Fitting a nanobody to a halobacterial output domain

An acidic protein surface poses a chemical dilemma. Its charged groups are comfortable in water, so a binder must find nonpolar patches to cover and hydrogen bonds to make without burying charges that have no partner. The target here is a halobacterial output domain-containing protein, possibly a single domain of it, and the binder is a nanobody facing a site built from helices, strands and loops. All structures and changes in binding described here are predictions, not measurements.

Target sequence: MSDSSEDGPTYHYTFDPSLQDPVYDVVETIADLEGVEVDELPSVHETVDGMVDNVFSNPPAPEAQVEVSFTYAGYRIRLHQDGNATFIKVA

Starting nanobody: EVQLVESGGGLVQPGRSLTLSCAASGFAVSEWITGWYRQAPGKQRELVAAIYDPVIAYADSVKGRFTISRDNAKNSIYLQMNSLRPEDTALYYCAAAEVGRRQMIYWGQGTQVTVSS

Co-folded model of the target and the binder:
């Protein structure tokens, strides 16, 4: 059974969502972790980009209070509206 | 035309559970970003949870206690709310938007959830 061994290392990053698109930050971070160029990674599904934009661009208060979760390029990603992100390698 | 009809709200004691349902028509829930917002008295409406498989979002205040899901065959969205607290008291709205940037958000009429001793 591989369920208990599926989680690899966890990486923590802090992005500045006011400076650039956090989805781009995610792609760059995984490229760095994997030692590849960004164009070697699969394209991010537009639902991820659309969800992040819809959720993060319309917060009701200045404090970031929302986390988006998805899997991309072999990582389980939790991306918080304040720019904190967690990458768990799952493959 | 797009319609969203919420149900399942009510008065519950702290620590109890409640399930909200939202019946959607005029679009397929599998094709849109769907979710739940809430508005407490005197506060701004805030996102609670959103889903467009495989992407899920939760507000920090509900993460670990609430679970969003959808049933594509019934064209419905659900919010399972566990370990309810008085601060969860609010009018809960089902919401939906087409995928993409700056899409219009469609709203239901809301269902009241009151958590009180």
């Amino acid at each position: 059974m591989s369920d208990s061994s599926e989680d690899g290392p966890t990486y923590h990053y802090t992005f500045d969502p006011s400076l650039q698109d956090p989805v781009y930050d995610v792609v760059e971070t995984i490229a760095d972790l994997e030692g590849v160029e960004v164009d070697e990674l699969p394209s991010v599904h537009e639902t991820v980009d659309g969800m992040v934009d819809n959720v993060f661009s319309n917060p009701p208060a200045p404090e970031a209070q929302v986390e988006v979760s998805f899997t991309y390029a072999g990582y389980r990603i939790r991306l918080h509206q304040d720019g904190n992100a967690t990458f768990i390698k799952v493959a | 035309e797009v319609q969203l009809v919420e149900s399942g709200g009510g008065l519950v004691q702290p620590g109890r559970s409640l399930t909200l349902s939202c019946a959607a028509s005029g679009f397929a829930v599998s094709e849109w970003i769907t979710g739940w917002y809430r508005q407490a008295p005197g506060k701004q409406r805030e996102l609670v949870a959103a889903i467009y498989d495989p992407v899920i979002a939760y507000a920090d205040s509900v993460k670990g206690r609430f679970t969003i899901s959808r049933d594509n065959a019934k064209n419905s969205i659900y919010l399972q709310m566990n370990s309810l607290r008085p601060e969860d008291t609010a009018l809960y709205y089902c919401a939906a938007a087409e995928v993409g940037r700056r899409q219009m958000i469609y709203w239901g009429q809301g269902t009241q959830v009151t958590v009180s001793s």

Residues are numbered sequentially along each chain, with no antibody numbering scheme. Each candidate is made from, and compared with, the best design so far, called the reference.

What happens when the starting nanobody takes both Y52→W and V55→E in CDR2, its second binding loop?

The candidate is predicted to bind worse, and neither mutation is kept. In the reference, Y52 lies against the target's T47, and the binder's V55 against the target's V48 and M51. The candidate cannot be placed reliably, so its contacts are unknown. A charged glutamate among nonpolar neighbours is a plausible cause, but this pair cannot separate the two mutations.

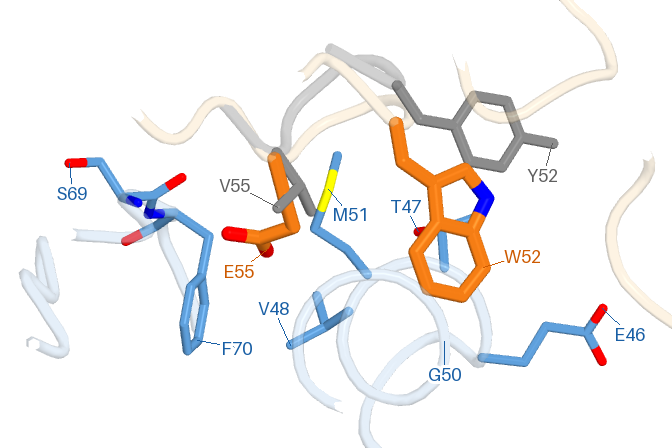
V55→E and Y52→W are laid onto the earlier design's pose near target T47, V48 and M51, with old side chains gray, new ones orange and target residues blue. Each close-up shows one of several predicted models, with close polar atoms joined by dashes; a bond that most other predictions lack is treated as absent in the text.

How does I56→T in CDR2 fare together with I105→Q in CDR3?

The predicted effect is strongly positive, and this candidate becomes the reference. Position 56 makes a backbone hydrogen bond to the target's S69 with either side chain, while 105 has no lasting contact in either form. Elsewhere, the binder's E46 gains contact with the target's A64, and the binder's V55 with the target's T47. The binder's R101 trades salt bridges to the target's D21 and D49 for a backbone hydrogen bond to N54, and its K63 is no longer near the target's similarly charged R78. The interface may have settled differently, though neither mutation can be credited alone.

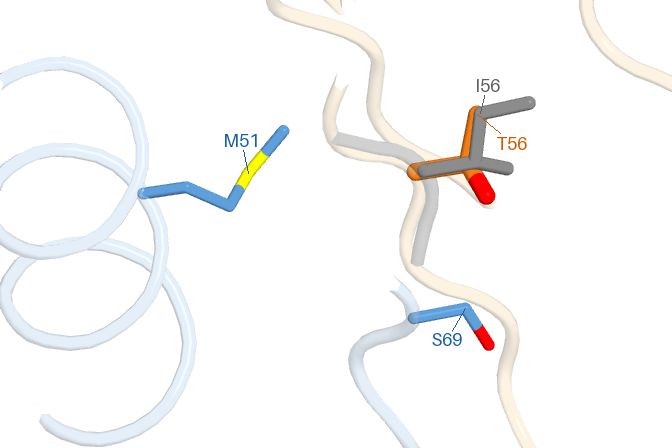
I56→T is shown with target M51 and S69.

Does R102→S in CDR3 make a difference?

Predicted binding is about the same, so the reference stays. The arginine rests on the target's S57, whereas serine only grazes D53, N54, S57 and N58. The long, positive side chain apparently adds little, even on an acidic target.

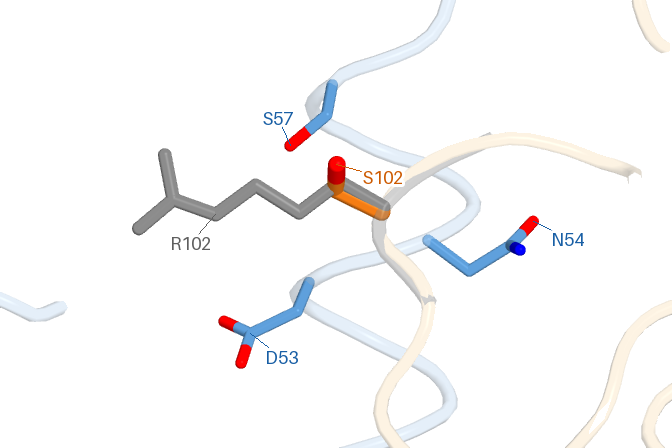
R102→S is shown with target D53, N54 and S57.

What does Y58→I do at the end of CDR2?

This candidate is expected to be a stronger binder, and the mutation is carried forward. Both residues hydrogen-bond to the target's E67, backbone to backbone. The binder's E46 loses its contact with the target's A64, and the binder's K63 is again near the target's R78. Isoleucine's branched side chain favors an extended backbone and might support the strand pairing, but the contacts themselves do not explain the gain.

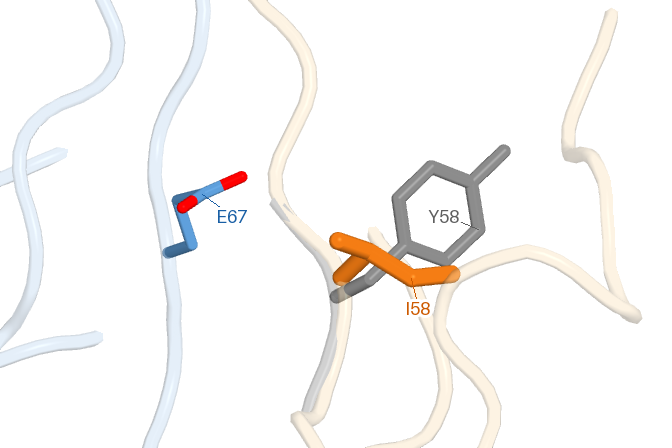
Y58→I is shown beside target E67.

And if the same position changes again, with I58→T?

The predicted effect is neutral, and I58 stays. The backbone bond to the target's E67 persists. Threonine is more polar than isoleucine but also branches at its first side-chain carbon, suggesting that shape matters more here than hydrophobicity.

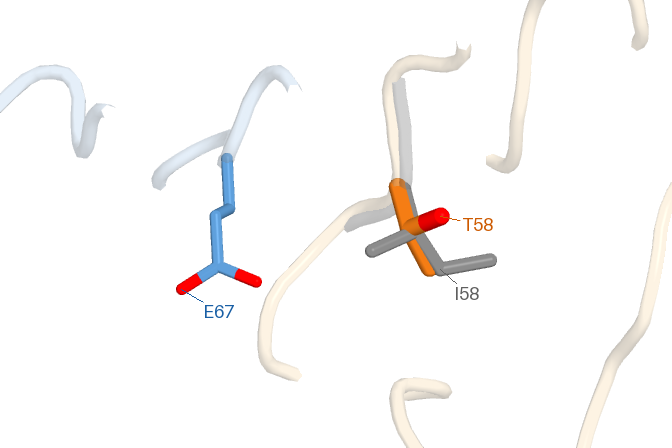
I58→T is shown beside target E67.

How does R102→S behave with I58 in place?

Binding is again predicted to be essentially unchanged, and R102 remains. In this reference the arginine only brushes the target's D53, N54, S57 and N58, and serine brushes D53 and N54. There seems to be little interaction to lose.

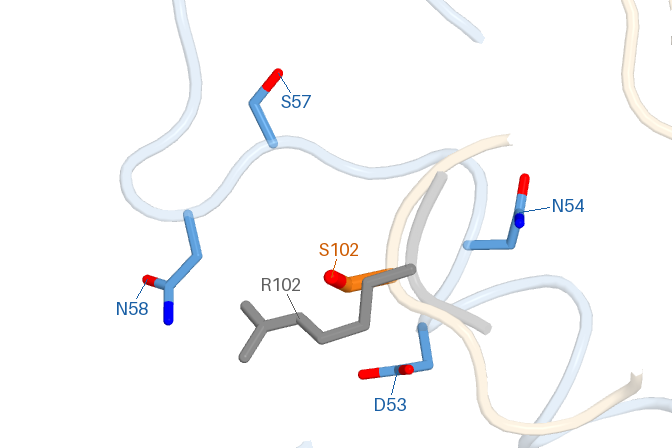
R102→S is shown with target D53, N54, S57 and N58.

What does Y52→W do by itself?

The candidate is expected to bind about as well as the reference, which is retained. Tryptophan lies against the target's T47 as tyrosine does, with no evident benefit from the larger ring. This points to V55→E, alone or in combination, as the likely problem in the earlier pair.

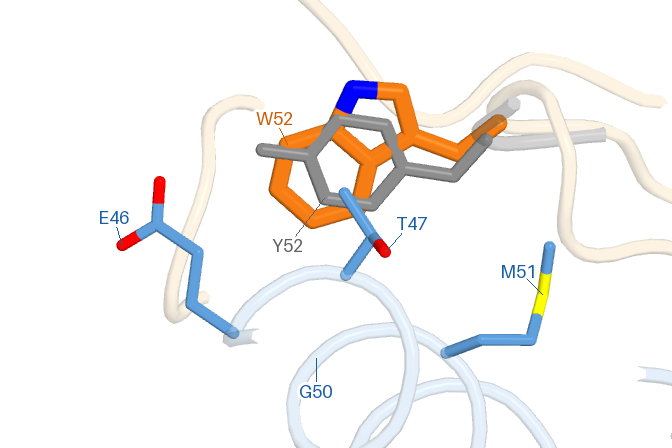
Y52→W is shown with target E46, T47, G50 and M51.

What about R102→T in CDR3?

No real change in binding is predicted, and the mutation is not kept. Threonine settles against the target's S57, where arginine makes only glancing contact with that residue and its neighbours. A closer touch at this spot does not appear to be worth much.

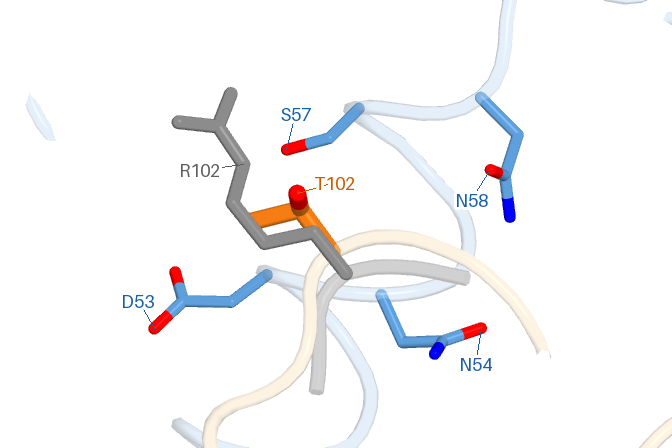
R102→T is shown with target D53, N54, S57 and N58.

How does the binder respond to V55→N in CDR2?

It is predicted to bind far worse, so valine stays. The valine nestles among the target's T47, V48, M51 and F70. Asparagine keeps M51 and F70 and adds a hydrogen bond to the backbone of T71, but loses T47 and V48. The binder's A50 also comes away from the target's M51, and its K63 stops packing against the target's E67. The new hydrogen bond probably cannot repay the lost packing and the cost of taking an amide out of water.

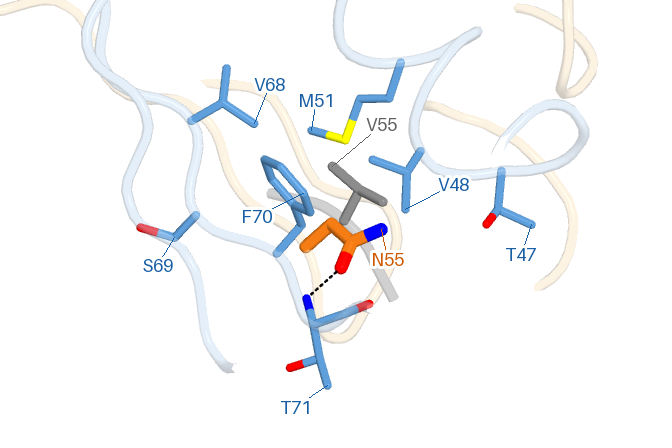
V55→N is shown with target T47, V48, M51, F70 and T71.

Does Q103→T in CDR3 shift the balance?

Its predicted effect is negligible, and the reference stands. Glutamine leans on the target's N58, while the shorter threonine only skims N54. The N58 contact therefore looks dispensable.

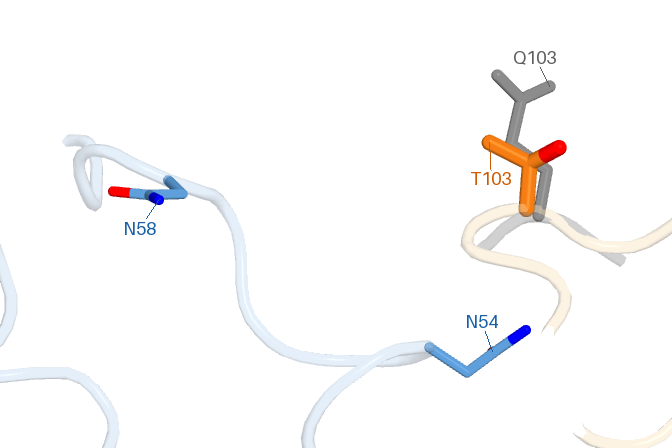
Q103→T is shown with target N54 and N58.

What follows from Y52→Q in CDR2?

The candidate is predicted to bind about equally well and is not adopted. Glutamine meets the target's T47 as tyrosine does, so this contact does not seem to require an aromatic ring.

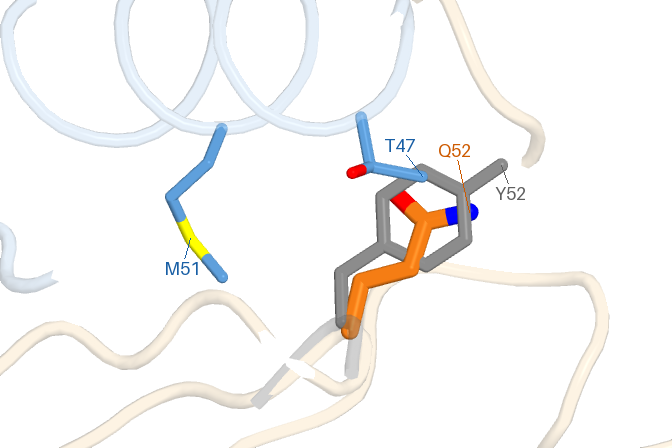
Y52→Q is shown with target T47 and M51.

What is the effect of W32→Y in CDR1?

Predicted binding holds level, and W32 stays. Neither aromatic residue makes a persistent contact with the target, which probably explains why the exchange matters so little.

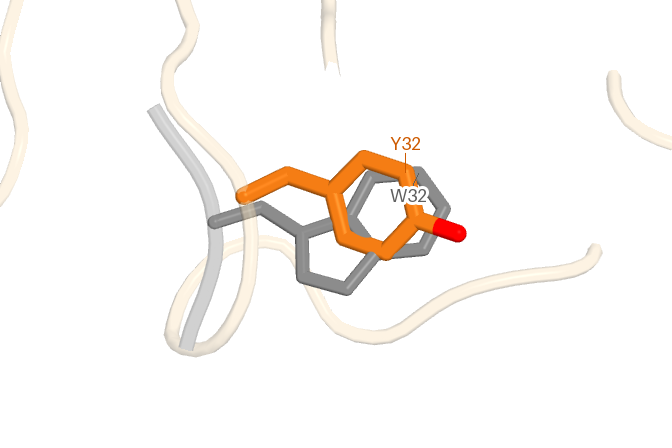
W32→Y is shown with no target residue close enough to be drawn.

How does I33→E fare, one position along in CDR1?

The predicted effect is strongly negative, and isoleucine is retained. I33 sits against the target's M51 and N54, whereas glutamate keeps only M51. Although the binder's V99 gains contact with the target's E46, its L47 loses the target's V55 and its R101 loses the backbone hydrogen bond to N54. A carboxylate is probably a poor partner for methionine, and the target's overall negative charge may add repulsion.

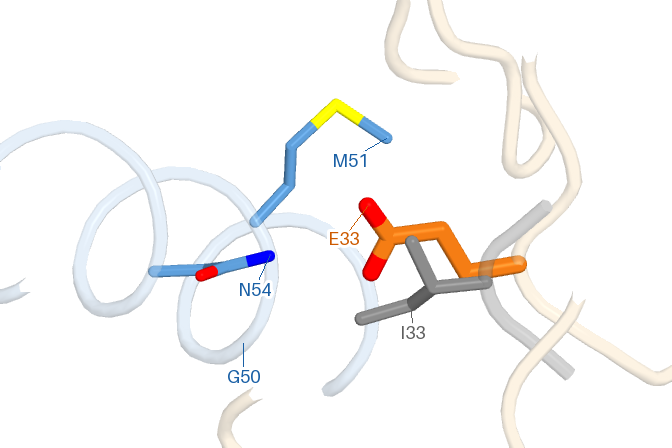
I33→E is shown with target G50, M51 and N54.

What happens with V55→W in the binder's CDR2?

This candidate is expected to be a much weaker binder and is set aside. Tryptophan still touches the target's V48, M51 and F70, but lacks valine's contact with T47. Its bulk probably fits this space poorly. Taken with the asparagine and glutamate candidates, this suggests that the position needs a side chain that is both small and nonpolar.

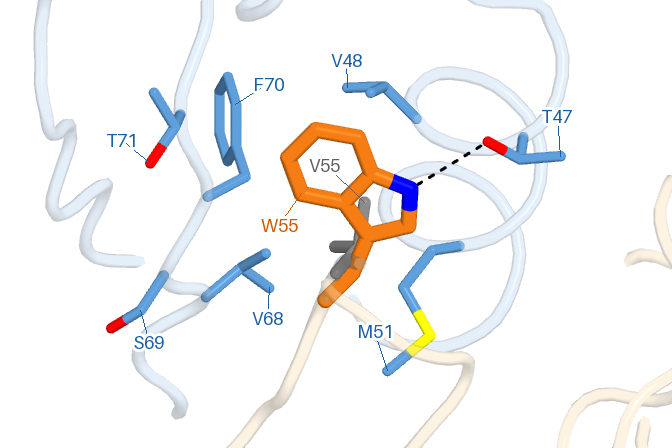
V55→W is shown with target T47, V48, M51 and F70.

What comes of pairing I51→P with T56→Y in CDR2?

The candidate is predicted to bind far worse, and neither mutation is kept. In the reference, I51 lightly touches the target's M51 and T56 pairs with the backbone of the target's S69. No dependable bound arrangement emerges for the candidate. Proline lacks a backbone amide hydrogen and could distort the start of CDR2, while tyrosine could crowd the paired strands. Either or both may be responsible.

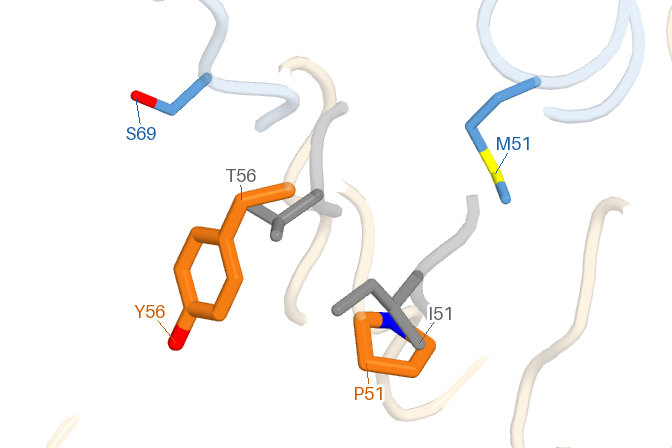
T56→Y and I51→P are shown with target M51 and S69.

What does Y52→I do in CDR2?

It is predicted to bind better, and the candidate becomes the reference. Isoleucine keeps tyrosine's contact with the target's T47, while the binder's K63 stops packing against the target's E67. These contacts do not account for the improvement. Since tryptophan and glutamine are both neutral here, a compact, branched, nonpolar side chain may simply fit better against the threonine.

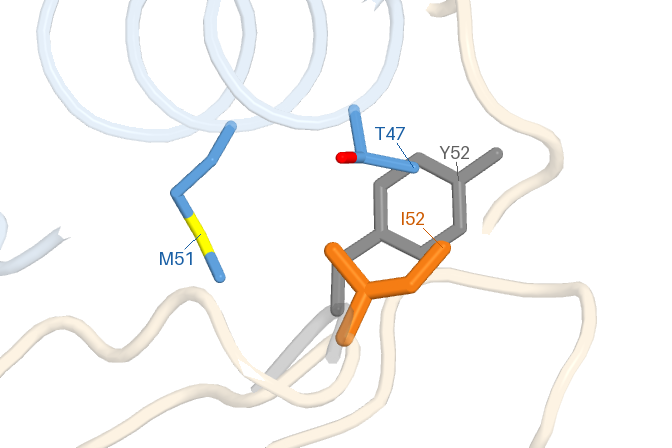
Y52→I is shown with target T47 and M51.

The best design overall carries Y52→I, I56→T, Y58→I and I105→Q, and it is predicted to bind far better than the start, with a confidently modelled interface.

Final nanobody: EVQLVESGGGLVQPGRSLTLSCAASGFAVSEWITGWYRQAPGKQRELVAAIIDPVTAIADSVKGRFTISRDNAKNSIYLQMNSLRPEDTALYYCAAAEVGRRQMQYWGQGTQVTVSS

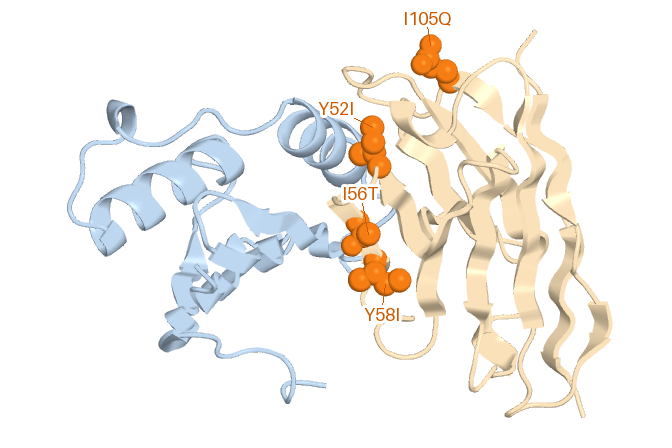
The whole final complex is shown with the target pale blue, the binder pale orange and the side chains that differ from the start as orange spheres.

What, then, does this target want from a binder?

The predictions favor nonpolar cover around the target's helical M51, supplied by the binder's I33, A50, V55 and A57, with framework L47 lying on the target's V55 and V66. They favor keeping isoleucine at binder position 33 and a small, nonpolar valine at 55. Position 52 accepts varied side chains against the target's T47, with isoleucine the best of those tried.

They also favor backbone pairing of binder positions 56, 58 and 60 with the target's S69, E67 and Q65. Isoleucine or threonine suits 58, while threonine at 56 is supported only together with glutamine at 105. The binder's D60 hydrogen-bonds to the target's H80 and its K63 forms a salt bridge with E67, though neither position is varied here. Binder positions 32, 102 and 103 are indifferent to the mutations tried.

The predictions argue against a negative charge at binder position 33, a polar or bulky residue at 55, and proline at 51 combined with tyrosine at 56.